Mutating a helical minibinder against an Arthrobacter polyketide cyclase

A loop proline marks this site on the target, a polyketide cyclase from Arthrobacter. Around it lie leucines, a helix bearing a histidine, and several arginines and lysines. All structures here are computed, so every effect on binding is a prediction rather than a measurement.

The target sequence is: MDSYGGRALICAAPETVWTVITDSSGYPEWDSGIAGPIGDIGHEQSIRVRPAGLARPVTVAVHRYGDDAMSWTFRLPGKLFKAVRTITVRAEHGKTRLVVRDDFTGPLRTLIQKHNPGLSRSADRFACGVRARAEKLS

The 83-residue binder starts as: DEKDEERYDEILEKAAEKIKEALKESSDGGGPETSERVSRAIDKVLQKYKKRDARPNVSEVFQDLINALLDIVDEEEERRRRS

Predicted structure:
């Protein structure tokens, strides 16, 4: 398993941070690392997402754990590859701690990362983008 | 010319073997039907490059193989939505 993380301490309320992450229509207004439209995160369990650096959208499963955590899961057939993004939001001494973690599993994970080198930085890019957007809105 | 053509064939076969080896390493990776679909998708992509008088590029072949696997995912998602 290969894991990559992005973390941010955000000068905004946890509710504002969560709203940035879950407002699908707002995604074009900030740098999330997603190129093009994103499906309705708040309403659908399966959405289309086009990551930056990929020429076509992929289907991603979304699972919410209350109001402060969610996961995005992508799979190839035969368990050849699995990518899981975990997003957590937590109040921390008058600020908000955002943690984004990408976990890659399966026998193709090294080959896929070799041909998509931006994958190792995508969680950090997302966390930084959420921070910038949330602080602007506050 | 003939030497270049043989090298292209070797590159394509090596890419296919890497994917098929990865499928074997995923011992829990679906049943025989999934393995057969993946193998057919690999072979179809390789046949495309074998018929072209084009210089093979490992990255380009890899992208086509990944897209063929994504087609399988999209087909299964579409079938599930109709059920």
């Amino acid at each position: 398993m290969d894991s990559y993380g992005g973390r941010a301490l955000i000068c905004a309320a946890p509710e504002t941070v969560w709203t940035v992450i879950t407002d699908s229509s707002g995604y074009p207004e900030w740098d999330s690392g997603i190129a093009g439209p994103i499906g309705d995160i708040g309403h659908e369990q399966s959405i289309r997402v086009r990551p930056a650096g990929l020429a076509r959208p992929v289907t991603v499963a979304v699972h919410r754990y209350g109001d402060d955590a969610m996961s995005w899961t992508f799979r190839l057939p035969g368990k050849l590859f699995k990518a899981v993004r975990t997003i957590t939001v937590r109040a921390e001494h008058g600020k908000t701690r955002l943690v984004v973690r990408d976990d890659f599993t399966g026998p193709l994970r090294t080959l896929i990362q070799k041909h998509n080198p931006g994958l190792s930085r995508s969680a950090d890019r997302f966390a930084c983008g959420v921070r910038a957007r949330a602080e602007k809105l506050s | 010319d003939e030497k270049d053509e043989e090298r292209y064939d070797e590159i394509l076969e090596k890419a296919a073997e890497k994917i098929k080896e990865a499928l074997k390493e995923s011992s829990d990776g679906g049943g025989p039907e999934t393995s057969e679909r993946v193998s057919r998708a690999i072979d179809k992509v390789l046949q495309k490059y074998k018929k072209r008088d084009a210089r093979p590029n490992v990255s380009e072949v890899f992208q086509d193989l990944i897209n063929a696997l994504l087609d399988i995912v999209d087909e299964e998602e579409e079938r599930r939505r109709r059920s």

The binder's third helix runs from target H115 past the proline, P77, to target R48 and R56. Its first helix meets target G78 to L80, P107 and L108, and its second also reaches P77. Each candidate mutates the running best binder, initially this starting design.

Binder V58, in the third helix, only grazes target H115. What does V58E do?

Predicted binding is stronger, and the mutation is kept. The glutamate rests against target H115 and forms a salt bridge with K114, so charge pairing probably explains the gain.

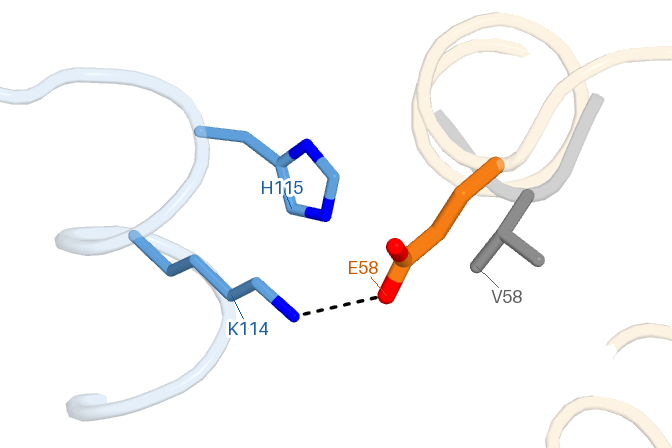
V58E beside target K114 and H115, with the old side chain gray, the new one orange and target residues blue. These views use one predicted model apiece and draw its polar contacts as dashes; the discussion ignores those that don't recur across predictions.

Binder loop residue G29 brushes target G78 and K79, while binder I72 lies against P77. How do G29L and I72W fare?

Predicted binding is far weaker, and both are dropped. No reliable bound arrangement emerges. The loop may need glycine's flexibility, or tryptophan may be too bulky beside the proline.

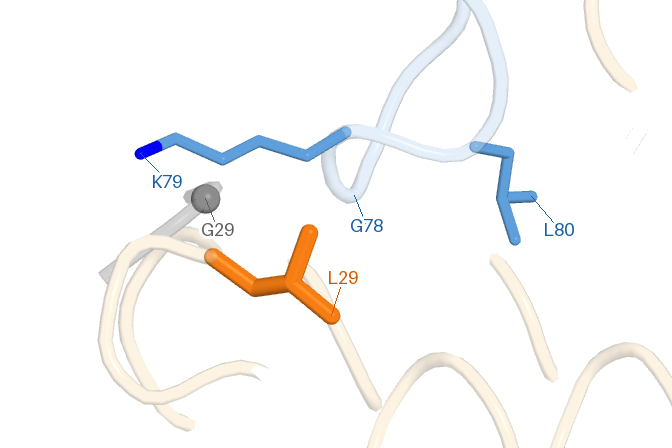
G29L, laid onto the earlier pose, near target G78, K79 and L80.

Binder S26, in the first helix, touches target K79. What follows from S26T?

Predicted binding is essentially unchanged, so serine stays. Threonine keeps that contact and hydrogen-bonds to the target G78 backbone, suggesting that either small hydroxyl side chain fits.

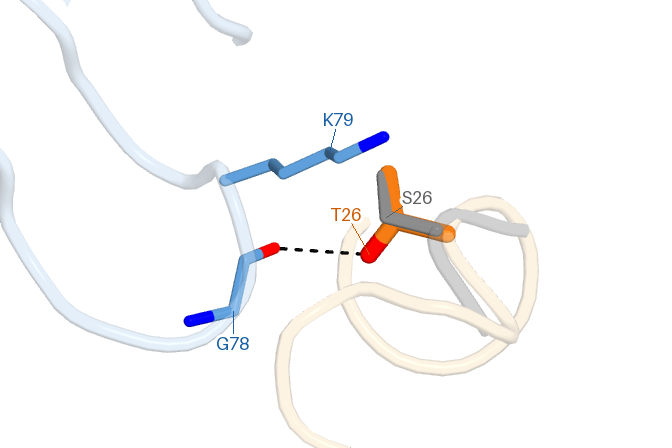
S26T beside target G78 and K79.

Binder V73 sits against target P77. Does V73Q change anything?

Predicted binding holds level, and valine remains. Glutamine skims target R75, L76 and P77, while binder S26 gains a hydrogen bond to the target G78 backbone. This position seems to tolerate a polar residue.

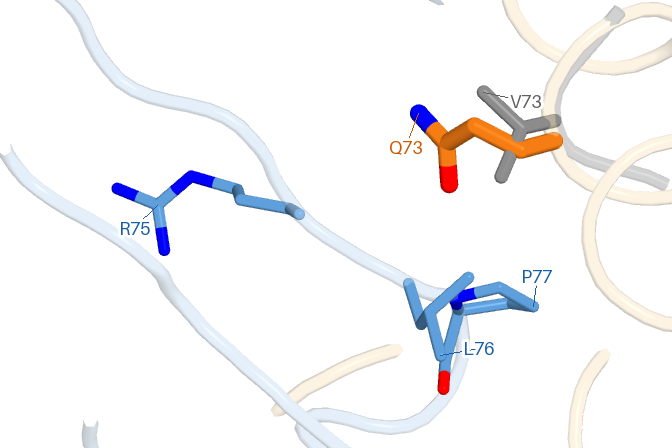
V73Q beside target R75, L76 and P77.

Binder D28 pairs with target K79. In the third helix, L69 touches target L76 and L80, L70 covers target R56, V58, F74 and L76, and I72 meets target P77. What happens with D28G, L69M, L70M and I72F?

The candidate is discarded with much weaker predicted binding, and it cannot be placed on the target with confidence. Removing a salt bridge while reshaping the hydrophobic face may spoil the fit, but no single mutation can be blamed.

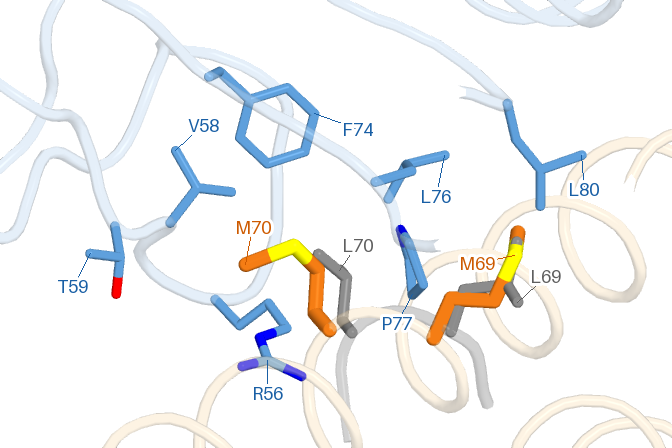
L70M and L69M near target R56, V58, F74, L76 and L80.

In the binder's second helix, V38 grazes target P77 and L80, while K48 and K51 make no lasting contact. Binder I66 touches target I112. What comes of V38I, K48R, K51A and I66L?

Predicted binding strengthens, and all four enter the running best. I38 settles against target P77 and L80, L66 turns to target L76, and binder K18 now meets target L111. R48 and A51 still make no steady contact, so improved hydrophobic packing is the likelier cause.

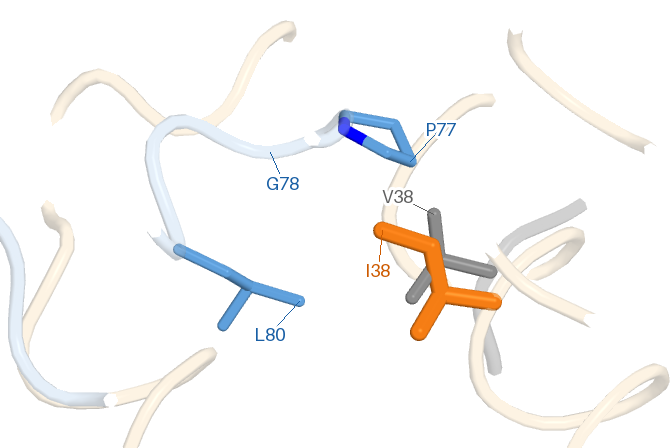
V38I beside target P77, G78 and L80.

Binder Q63 just reaches target L54, and binder D74 forms salt bridges with target R48 and R56. What do Q63Y and D74E do?

They leave predicted binding about the same, and neither is kept. Tyrosine hydrogen-bonds to target N116 and the H115 backbone, while glutamate preserves the salt bridges. The contacts do not explain why the added bonds bring no gain.

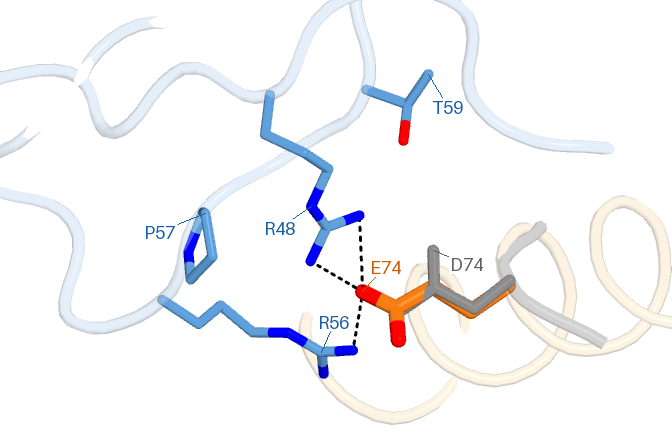
D74E near target R48, R56 and T59.

Binder F62 nestles among target L111, I112 and H115, and binder E77 touches target T59. How does a candidate with F62A and E77T compare?

Its predicted binding is weaker, so it is set aside. A62 no longer reaches target I112, T77 only brushes target T59, and the first helix's contacts shift. Losing the large ring plausibly leaves a hydrophobic gap, though the threonine may contribute.

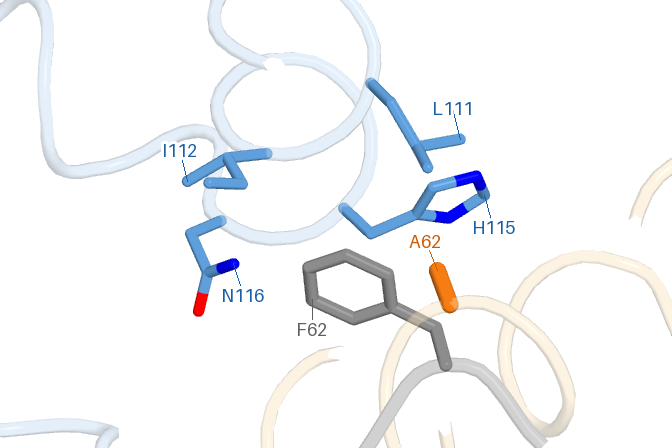
F62A beside target L111, I112 and H115.

Binder S26 hydrogen-bonds to the target G78 backbone and touches K79, while binder I72 rests on target P77. What about S26K and I72V?

Predicted binding becomes far weaker, and the running best stands. K26 still touches target K79 but loses the hydrogen bond, and V72 has no stable contact. Placing lysine beside lysine and shortening the side chain at the proline could both hurt.

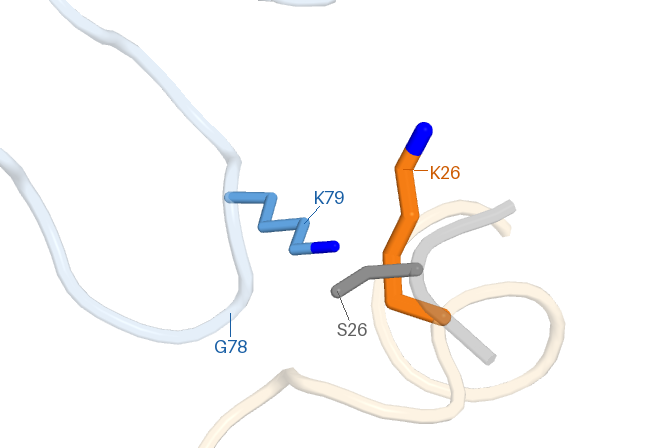
S26K near target G78 and K79, with the old binder laid onto the new pose.

Binder L23 touches target L80, Q63 grazes target L54, L70 covers target R56, V58, F74 and L76, and I72 meets target P77. Where do L23I, Q63H, L70V and I72T lead?

They lead to much weaker predicted binding and are dropped. I23 keeps its contact and H63 meets target H115, but V70 retains only target R56, and T72 scarcely reaches the proline. Lost hydrophobic coverage at 70 and 72 is the likely cost.

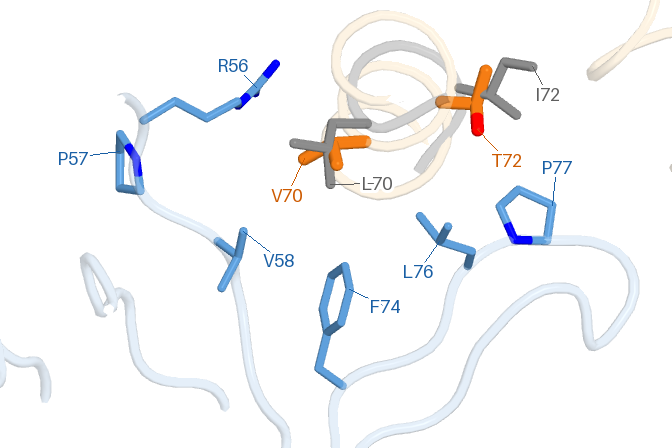
L70V and I72T near target R56, V58, F74, L76 and P77.

Binder D28 forms a salt bridge with target K79, and binder F62 contacts target L111, I112 and H115. What is the effect of D28W and F62I?

Predicted binding is far weaker, and neither carries forward. Tryptophan spreads over target G78, K79 and L80 without the charge pair. I62 loses target I112, and binder L66 leaves target L76 for I112. Either mutation could be responsible.

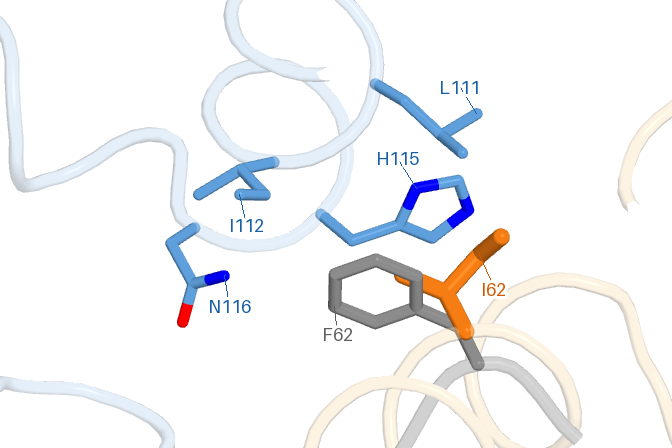
F62I beside target L111, I112 and H115.

Binder S26 and D28 hold target G78 and K79, N67 shares a backbone hydrogen bond with target R56, and L69 lies on target L76, P77 and L80. How do S26D, D28A, N67D and L69E fare?

This candidate is rejected, its predicted binding much weaker. No dependable pose is found. Burying glutamate among nonpolar residues is a plausible cause, although the other mutations may add to it.

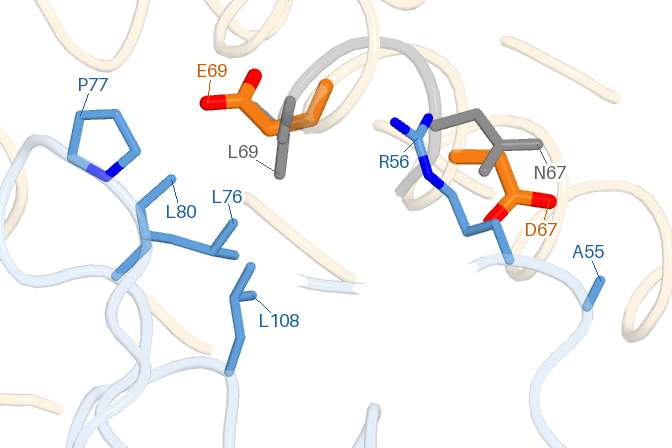
L69E and N67D near target R56, L76, P77 and L80.

Binder A22 fits against target P107 and L108, and F62 against target L111, I112 and H115. What do A22T and F62N bring?

They bring far weaker predicted binding and are not kept. T22 loses steady contact. N62 touches target L111 and hydrogen-bonds to H115 but misses I112. Polar side chains appear poorly suited to this largely hydrophobic patch.

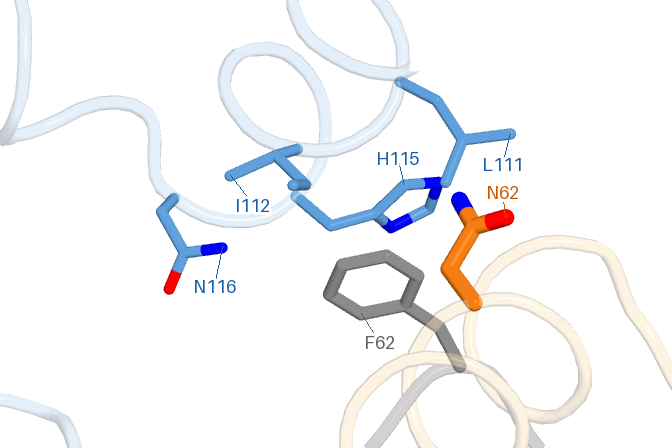
F62N beside target L111, I112 and H115.

Binder K18 leans on target L111, and Q63 lightly touches target L54. What happens with K18Q and Q63H?

Predicted binding is stronger, and both join the running best. Q18 keeps its contact, while H63 lies against target H115 and hydrogen-bonds to its backbone and to N116. These bonds may help, but tyrosine makes similar ones without a gain, so histidine's packing or the removal of positive charge near target K114 may matter too.

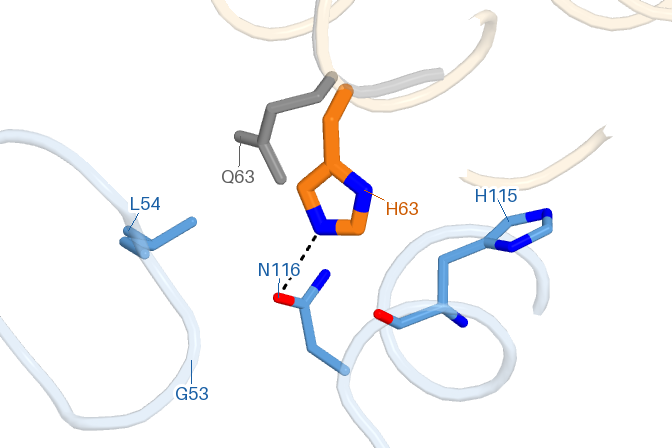
Q63H near target L54, H115 and N116.

Binder L70 spans target R56, V58, F74 and L76, and V73 touches target L76 and P77. How do L70I and V73Q compare?

Predicted binding grows stronger, and both carry forward. I70 gives up only target L76, and Q73 lies along target R75 and P77. Binder N67 now presses on target R56, and binder D74 hydrogen-bonds to target T59. Since V73Q alone is neutral in an earlier design, isoleucine or the combination may seat the helix better.

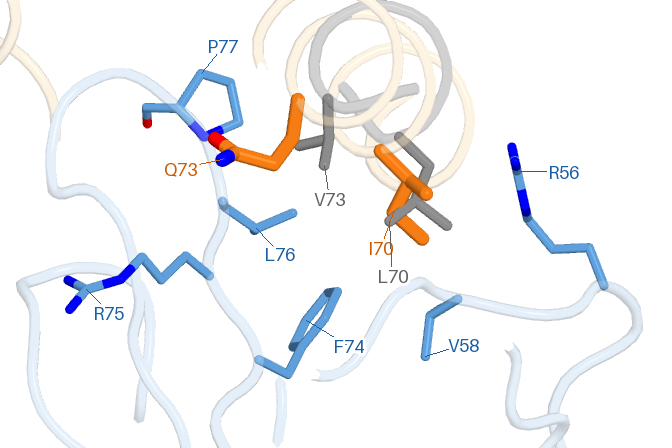
L70I and V73Q near target R56, V58, F74, R75 and P77.

Binder L23 touches target L80, N67 engages target R56, and S59 and E77 graze target H115 and T59, respectively. What follows from L23A, S59A, N67S and E77D?

Weaker predicted binding leaves the running best in place. S67 still hydrogen-bonds to target R56, and A59 and D77 remain marginal. A23 hardly reaches target L80, while binder Q18 loses target L111 and binder A22 loses target L108, suggesting a loosened first helix.

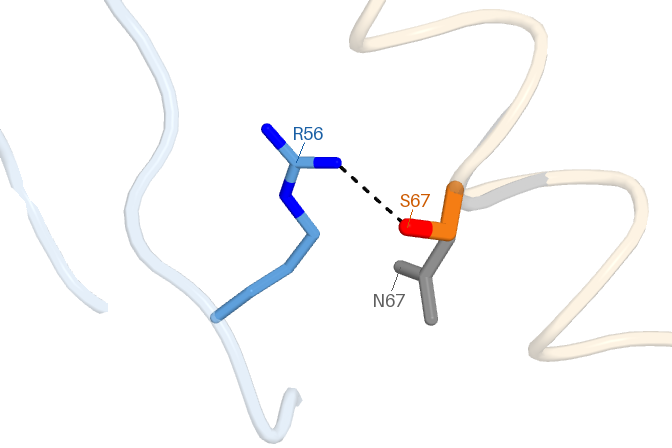
N67S beside target R56.

Binder Q18 touches target L111, F62 meets target L111, I112 and H115, L66 rests on target L76, and I70 covers target R56, V58 and F74. What do Q18R, F62M, L66F and I70F do?

Predicted binding is weaker, and none is kept. M62 loses target I112, F66 moves onto target L111, I112 and H115, and F70 trades target V58 for L54 and L76. R18 sits near target K114, so charge repulsion, rearranged packing or both may be responsible.

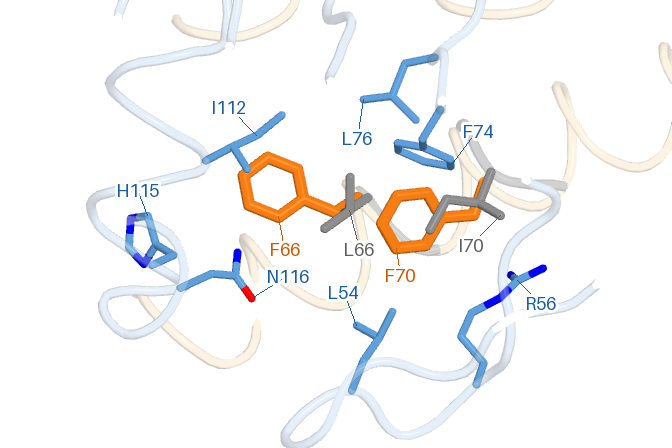
I70F and L66F near target L54, R56, F74, L76, I112 and H115.

The overall best carries K18Q, V38I, K48R, K51A, V58E, Q63H, I66L, L70I and V73Q. Its interface is modeled with confidence, and its predicted binding is far stronger than the starting design's.

Its sequence is: DEKDEERYDEILEKAAEQIKEALKESSDGGGPETSERISRAIDKVLQRYKARDARPNESEVFHDLLNALIDIQDEEEERRRRS

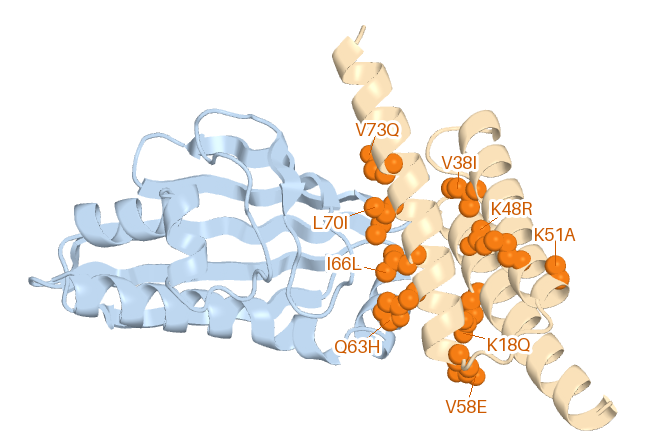
The final complex, with the target pale blue, the binder pale orange and side chains that differ from the start as orange spheres.

The predictions favor a closely fitted hydrophobic center. Binder L23, I38, L66, L69 and I72 supply aliphatic side chains around target L76, P77 and L80, and binder I70 covers target V58 and F74. Small A22 suits target P107 and L108, while aromatic F62 reaches target I112, which every tested replacement misses.

At the rim, they favor a small hydroxyl at binder 26 for the target G78 backbone, histidine at 63 for target H115 and N116, and acids at 71 and 74 for the target arginines. Glutamine fits at 73. Glutamate at 58 strengthens predicted binding by itself, although its salt bridge is absent from the final model.

Candidates fare poorly when they replace binder F62 or I72, shrink 23 or 70, remove the acid at 28, or put charge at 26 or 69. Those mutations all come in combinations, so each warning remains an inference.